Side-chain replacements in a minibinder against a Sphaerotilus CAAX-type protease

A glutamate, charged among leucines and a tryptophan, stands out in this largely helical site on the JDVT-CTERM system CAAX-type protease from Sphaerotilus. All structures and effects here come from comparing computer predictions of the interface, not from measurement.

Target sequence, possibly one domain of the protein: MSSDAWWTTVQLLVIAPVLEEILWRAGLHETLLQRSQWPAARINLAVAFTFALAHGLRTPGSLWAWLTLLPAGYIGLLYQRRRQLLPCIVAHAAMNALWLGVTPSFP

Starting 81-residue minibinder: NEEEEKAFAKVIKLFFYVQKLMEVKDPKLLKKFLELLKAANEDVPSAREKFRELMEAFIEYLRENGDDEEAEELAEVLYSQ

Folding the sequences together gives this model.
Amino acid sequence: MSSDAWWTTVQLLVIAPVLEEILWRAGLHETLLQRSQWPAARINLAVAFTFALAHGLRTPGSLWAWLTLLPAGYIGLLYQRRRQLLPCIVAHAAMNALWLGVTPSFP
Amino acid sequence: NEEEEKAFAKVIKLFFYVQKLMEVKDPKLLKKFLELLKAANEDVPSAREKFRELMEAFIEYLRENGDDEEAEELAEVLYSQ
Repeated sequence: MSSDAWWTTVQLLVIAPVLEEILWRAGLHETLLQRSQWPAARINLAVAFTFALAHGLRTPGSLWAWLTLLPAGYIGLLYQRRRQLLPCIVAHAAMNALWLGVTPSFP
Repeated sequence: NEEEEKAFAKVIKLFFYVQKLMEVKDPKLLKKFLELLKAANEDVPSAREKFRELMEAFIEYLRENGDDEEAEELAEVLYSQ
């Protein structure tokens, strides 16, 4: 858990929040907000569900994957309100840091 | 509708390529990631452009490492629609 633990931490707190938020907010969420006829609340729910689904597919059998639905929903509301990526990235990183602090076994 | 379904499917497919990209320690990819981070602080269109550039760099990485089939699959997903 030495150098690999540091790399894993960087991935979780920096790399993944950046890439995932850009993919989900700049890619999917913004596209739906611009093109879809759905109400904004339905868009947010669909995006948050897709986020949780993708994480569940990455780690099958993990109940923790479904818990990502709640932070994804919150971050999606933040995106809809501000239409900015950086606050979403920071919020994602903070939630990942909190997750590291409360999980009984590390990643 | 079908267009919206394709957008959801595309995001999920790109998510898995992002997972593979994060396991790679390559200076060219790191440089593109840093450009992406800067663009994310600017605006959404800039972030979209730099994300595409990062994925294109990853495609070239895959080709250089003999993963031509995977590189072409990623390219198909990236440029779809």

That glutamate is target E20. Target residues are labelled as such, and all others belong to the binder. Each round modifies the template, the best design so far.

Round 1. I12E+R48K is predicted to diminish binding. On helix 1, I12 rests against target T50, whereas glutamate only grazes target L57. On helix 3, lysine still meets target A26 but loses arginine's hydrogen bonds to that residue's backbone and to target T31. F15 and F16 also leave target R58. Either replacement could be responsible, and neither is kept.

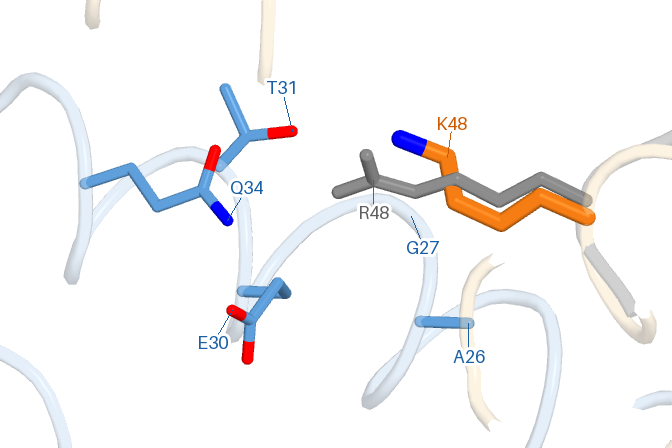
R48K near target A26, E30 and T31, with the old side chain gray, the new one orange and target residues blue. Each close-up shows one of several predicted models, with close polar atoms joined by dashes; the discussion ignores those that don't recur across predictions.

Round 2. V18M leaves predicted binding about the same. The longer helix 1 side chain reaches beyond target L19 to target E20 and L23, but the wider contact brings no evident benefit, and valine stays.

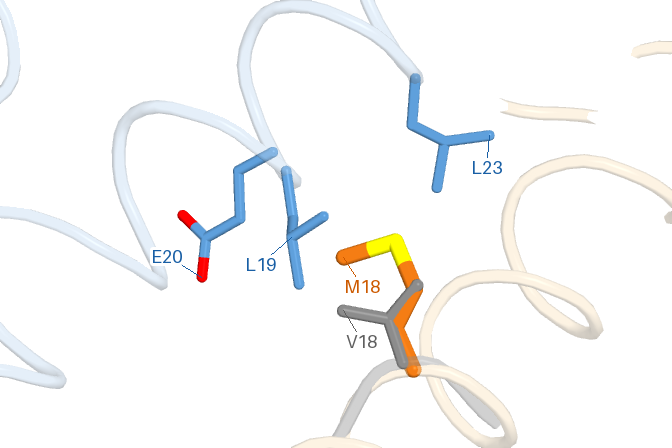
V18M beside target L19, E20 and L23.

Round 3. E3Q+L21Y is computed to be neutral. On helix 1, glutamine reduces the salt bridge with target R35 to simple packing, while tyrosine settles against target L19, which leucine hardly reaches. The effects may be small or may cancel. The template is unchanged.

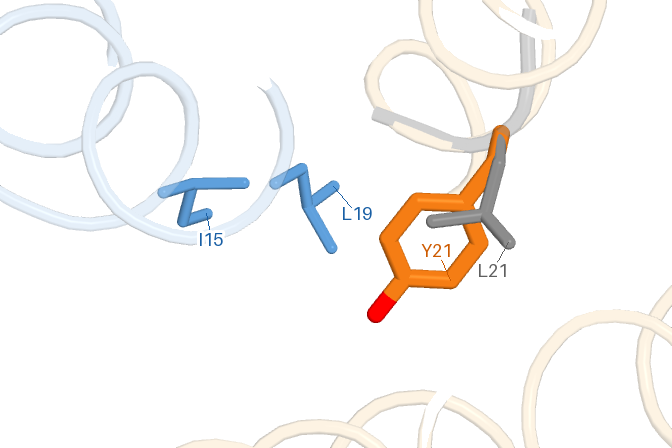
L21Y with target I15 and L19.

Round 4. With F8I+V44D, the modelled interaction gets stronger, and both replacements enter the template. F8 on helix 1 spans target L28, L32, W38, A46 and T50, while isoleucine retains only the first. On helix 3, aspartate gives up valine's contacts with target A26 and Y79, lies against target Q84 and L85, and hydrogen-bonds to the latter's backbone. An exposed loop amide would suit a carboxylate, but relief of crowding at position 8 could also explain the gain.

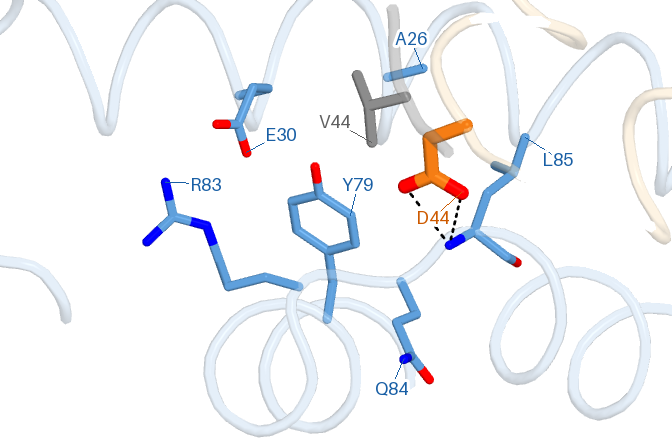
V44D among target A26, Y79, Q84 and L85.

Round 5. E3W makes no appreciable difference to predicted binding. Tryptophan spreads over target T31, L32, R35 and S36 at the cost of the salt bridge, and R48 loses its backbone hydrogen bond. New packing may merely offset these losses, and E3 remains.

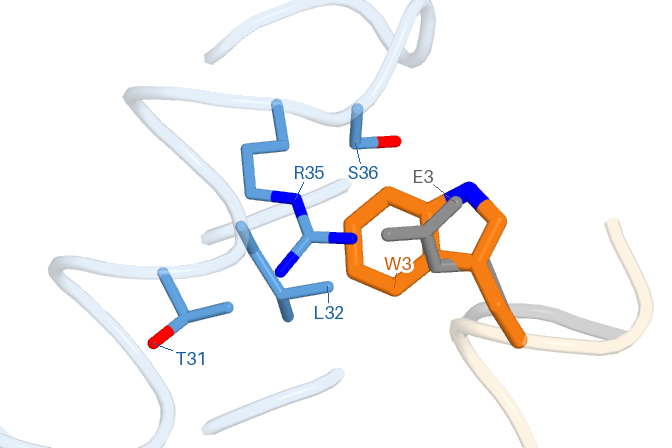
E3W alongside target T31, L32, R35 and S36.

Round 6. Q81D is computed to be neutral and is not adopted. The terminal glutamine only brushes target R35, and aspartate finds no lasting partner, so an opposite charge on this probably mobile end seems to offer little.

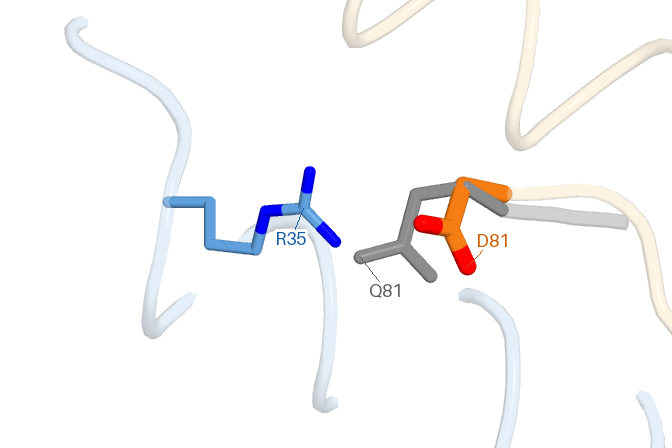
Q81D and target R35.

Round 7. L36Y is predicted to diminish binding sharply. On helix 2, leucine fits against target V18 and I22. The variant cannot be placed reliably on the target, so its contacts are unknown. A bulky ring with a hydroxyl plausibly overfills this aliphatic patch.

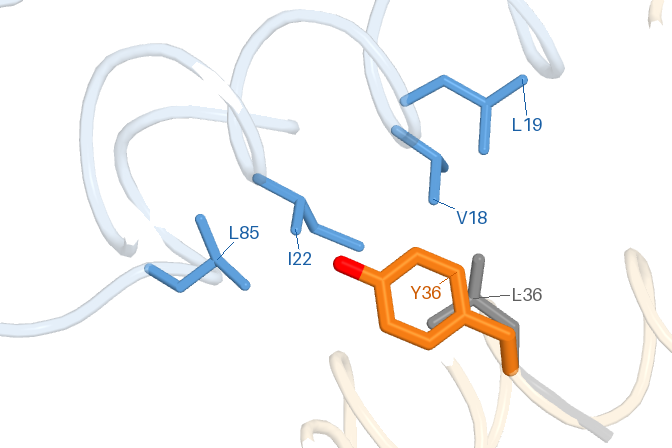
L36Y, overlaid on the earlier design's pose, near target V18, L19, I22 and L85.

Round 8. V18T+A40Q is computed to be strongly unfavorable. Threonine all but loses valine's packing with target L19 and L23. On helix 2, glutamine presses against target I89, which alanine only skims, and M22 and K25 shed contacts elsewhere. Both replacements put polar groups against hydrophobic surface, a likely cost that cannot be divided between them.

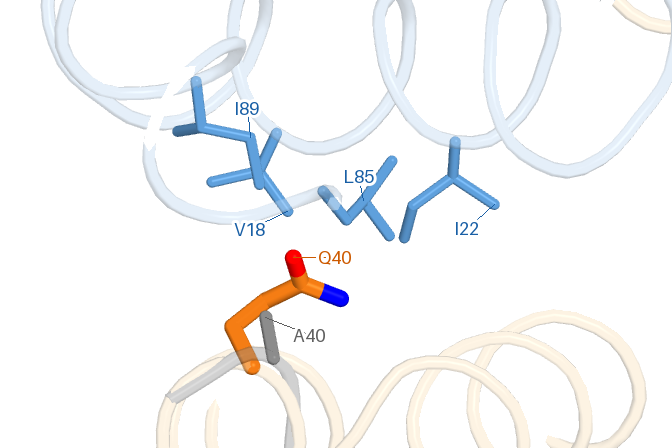
A40Q facing target V18, I22, L85 and I89.

Round 9. With I8G, the modelled interaction holds steady. Glycine nearly abandons target L28, while V11 picks up target L23. The packing of I8 therefore appears dispensable, although it stays in the template.

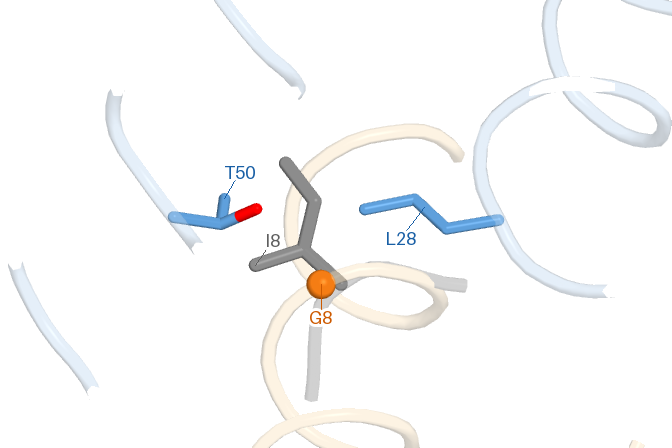
I8G near target L28 and T50.

Round 10. V18H+M22S makes the modelled interaction weaker. Histidine hydrogen-bonds to target E20 but leaves target L23. Further along helix 1, serine makes hydrogen bonds with target W7 and Q11 but lacks methionine's contacts with target A16 and L19. The polar bonds apparently fail to repay the lost hydrophobic packing.

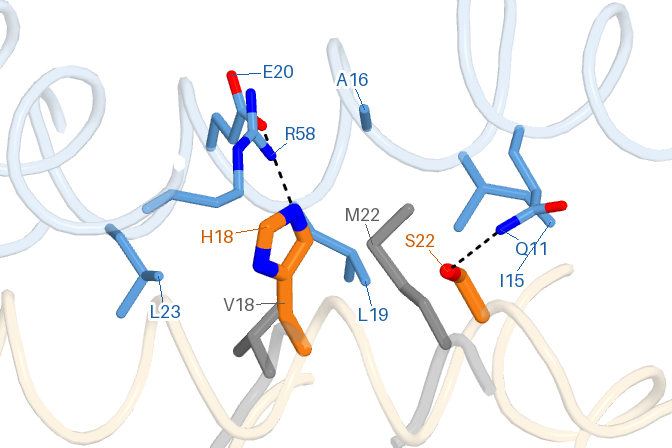
V18H+M22S with target Q11, A16, L19, E20 and L23.

Round 11. F15K+L36I is predicted to diminish binding. The F15 ring on helix 1 sits among target E20, W24, A54, H55 and R58. Lysine forms a salt bridge with the glutamate and keeps the tryptophan, but loses the rest. Isoleucine largely withdraws from target V18 and I22. Poorer fit at either position may outweigh the charge pairing.

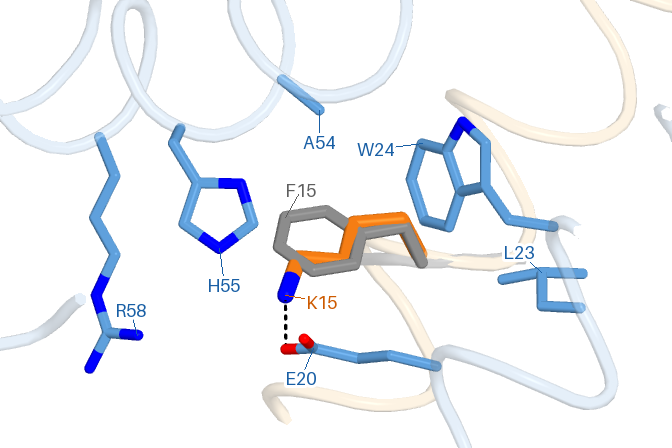
F15K among target E20, W24, A54, H55 and R58.

Round 12. F51W leaves predicted binding essentially level. Both rings, on helix 3, cover target L19, I22 and L23. Tryptophan adds a hydrogen bond to the backbone of target L19, while R48 loses its own to target A26. Either aromatic seems adequate, and F51 stays.

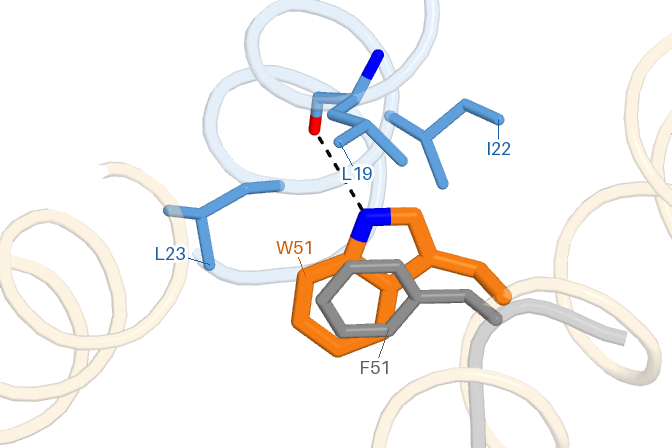
F51W against target L19, I22 and L23.

Round 13. I12Q is computed to be unfavorable. Glutamine exchanges packing against target T50 for a hydrogen bond to its backbone. Meanwhile F15 and Q19 lose interactions with target R58, and F16 leaves target L57. This echoes round 1, suggesting that a polar residue here unsettles the neighboring aromatics.

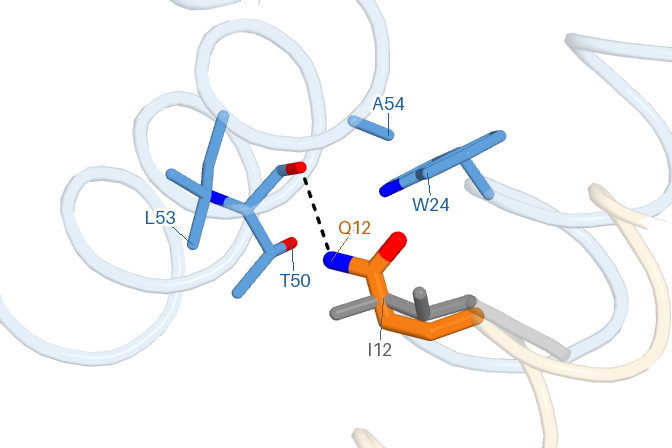
I12Q near target W24, T50, L53 and A54.

Round 14. With E3D+F15M, the modelled interaction gets much weaker. The shorter aspartate loses the salt bridge to target R35. Methionine touches target L23 and W24 but vacates the rest of the ring's pocket, and F16 loses its packing too. Since position 3 tolerates other replacements, F15M is the likelier cause, though it is not tested alone.

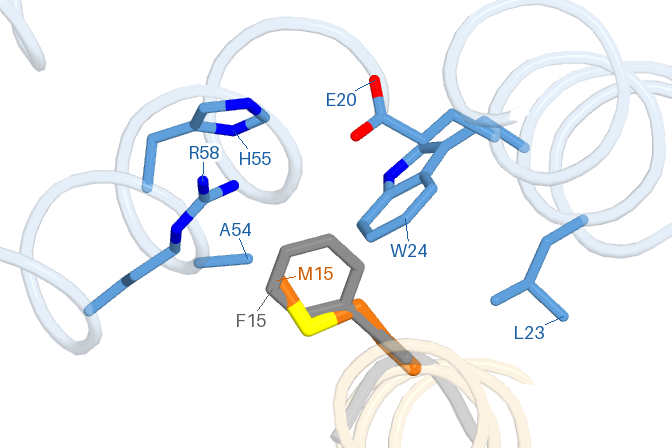
F15M with target E20, L23, W24, H55 and R58.

Round 15. A7I+A40M is computed to be unfavorable. Both alanines make only marginal contact, whereas isoleucine on helix 1 meets target L28 and T31, and methionine meets target V18 and I89. E4, I12 and M22 each lose contact elsewhere, so added bulk at either site may shift how the helices sit.

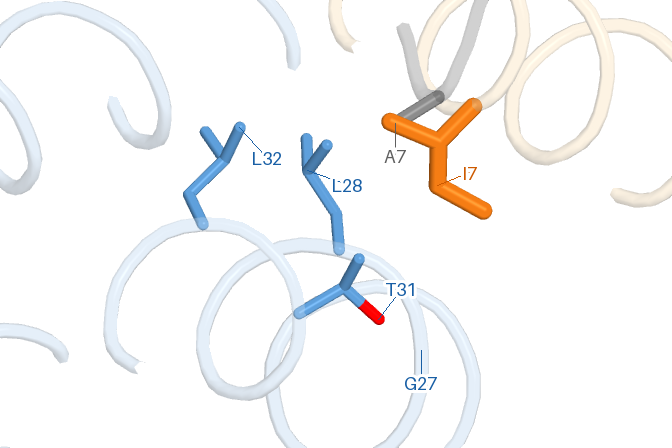
A7I beside target G27, L28, T31 and L32.

Round 16. F16V+F33W is predicted to diminish binding. On helix 1, valine loses the ring's hold on target L57 and R58. On helix 2, tryptophan keeps target V14 and I15 but loses target V18 and L19. Shorter reach at one position or a mismatched shape at the other could account for the decline.

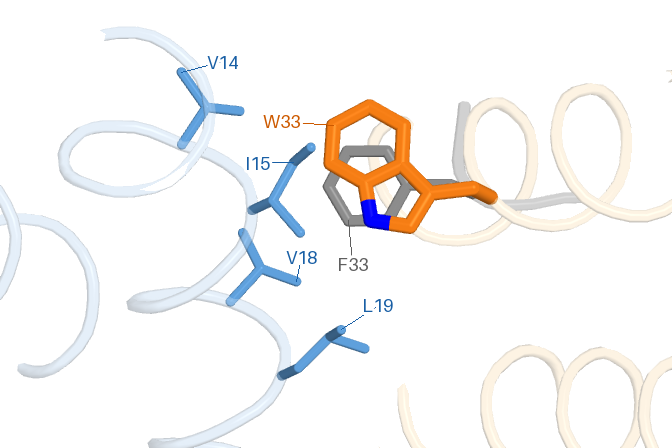
F33W facing target V14, I15, V18 and L19.

Round 17. M22Y+R48P makes the modelled interaction far weaker. Tyrosine preserves methionine's contacts and adds a hydrogen bond to target E20. Proline loses arginine's grip on target A26, and D44 detaches from target Q84 and L85. Distortion of helix 3 by proline is the more plausible cause, although tyrosine may contribute.

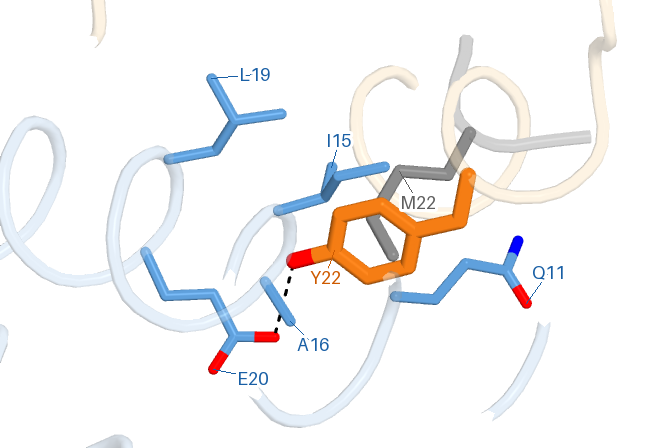
M22Y among target Q11, I15, A16, L19 and E20.

Round 18. E4I is predicted to boost binding and is carried forward. Near the start of helix 1, isoleucine gives up glutamate's hydrogen bond to target S36 while staying against target L32 and W38. A nonpolar side chain probably suits these neighbors because it avoids partly burying a charge.

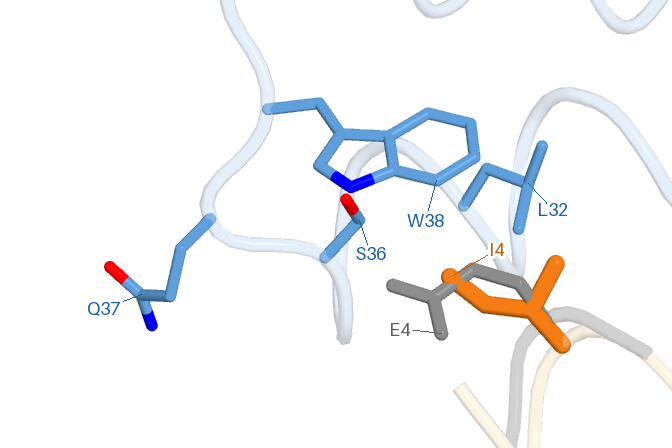
E4I near target L32, S36 and W38.

The best design overall carries E4I+F8I+V44D and is predicted to bind far better than the starting one, with a confidently modelled interface.

Final sequence: NEEIEKAIAKVIKLFFYVQKLMEVKDPKLLKKFLELLKAANEDDPSAREKFRELMEAFIEYLRENGDDEEAEELAEVLYSQ

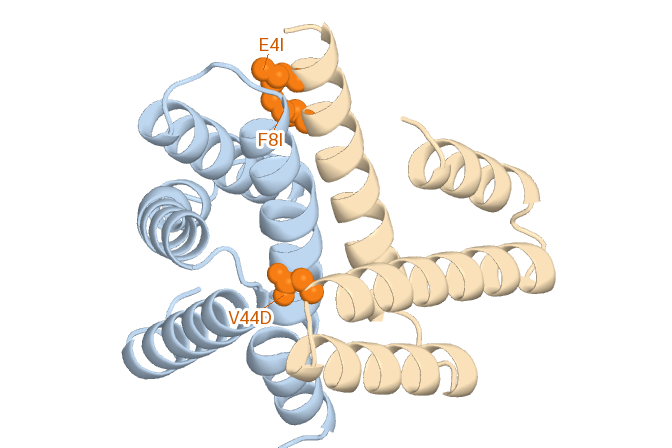
The final complex, with the target pale blue, the binder pale orange and the side chains of E4I+F8I+V44D as orange spheres.

For this target, the predictions favor a closely fitted hydrophobic face. On helix 1, that means nonpolar I4 against target L32 and W38, an aromatic F15 beside target E20 and W24, and a nonpolar residue at position 12. Paired replacements also suggest retaining F16, V18 and M22, while positions 3 and 8 are more permissive. Helix 2 is best served by L36 against target V18 and I22, and probably by F33 and a small residue at position 40. On helix 3, the favored design combines an aromatic at position 51 with D44 and R48, which hydrogen-bond to the target's backbone.

The predictions disfavor tyrosine at position 36 and, less certainly, proline in helix 3 or extra bulk at the interface alanines. They also weigh against trading hydrophobic packing for polar bonds, even with target E20: no variant that gains a hydrogen bond or salt bridge to it improves the modelled interaction.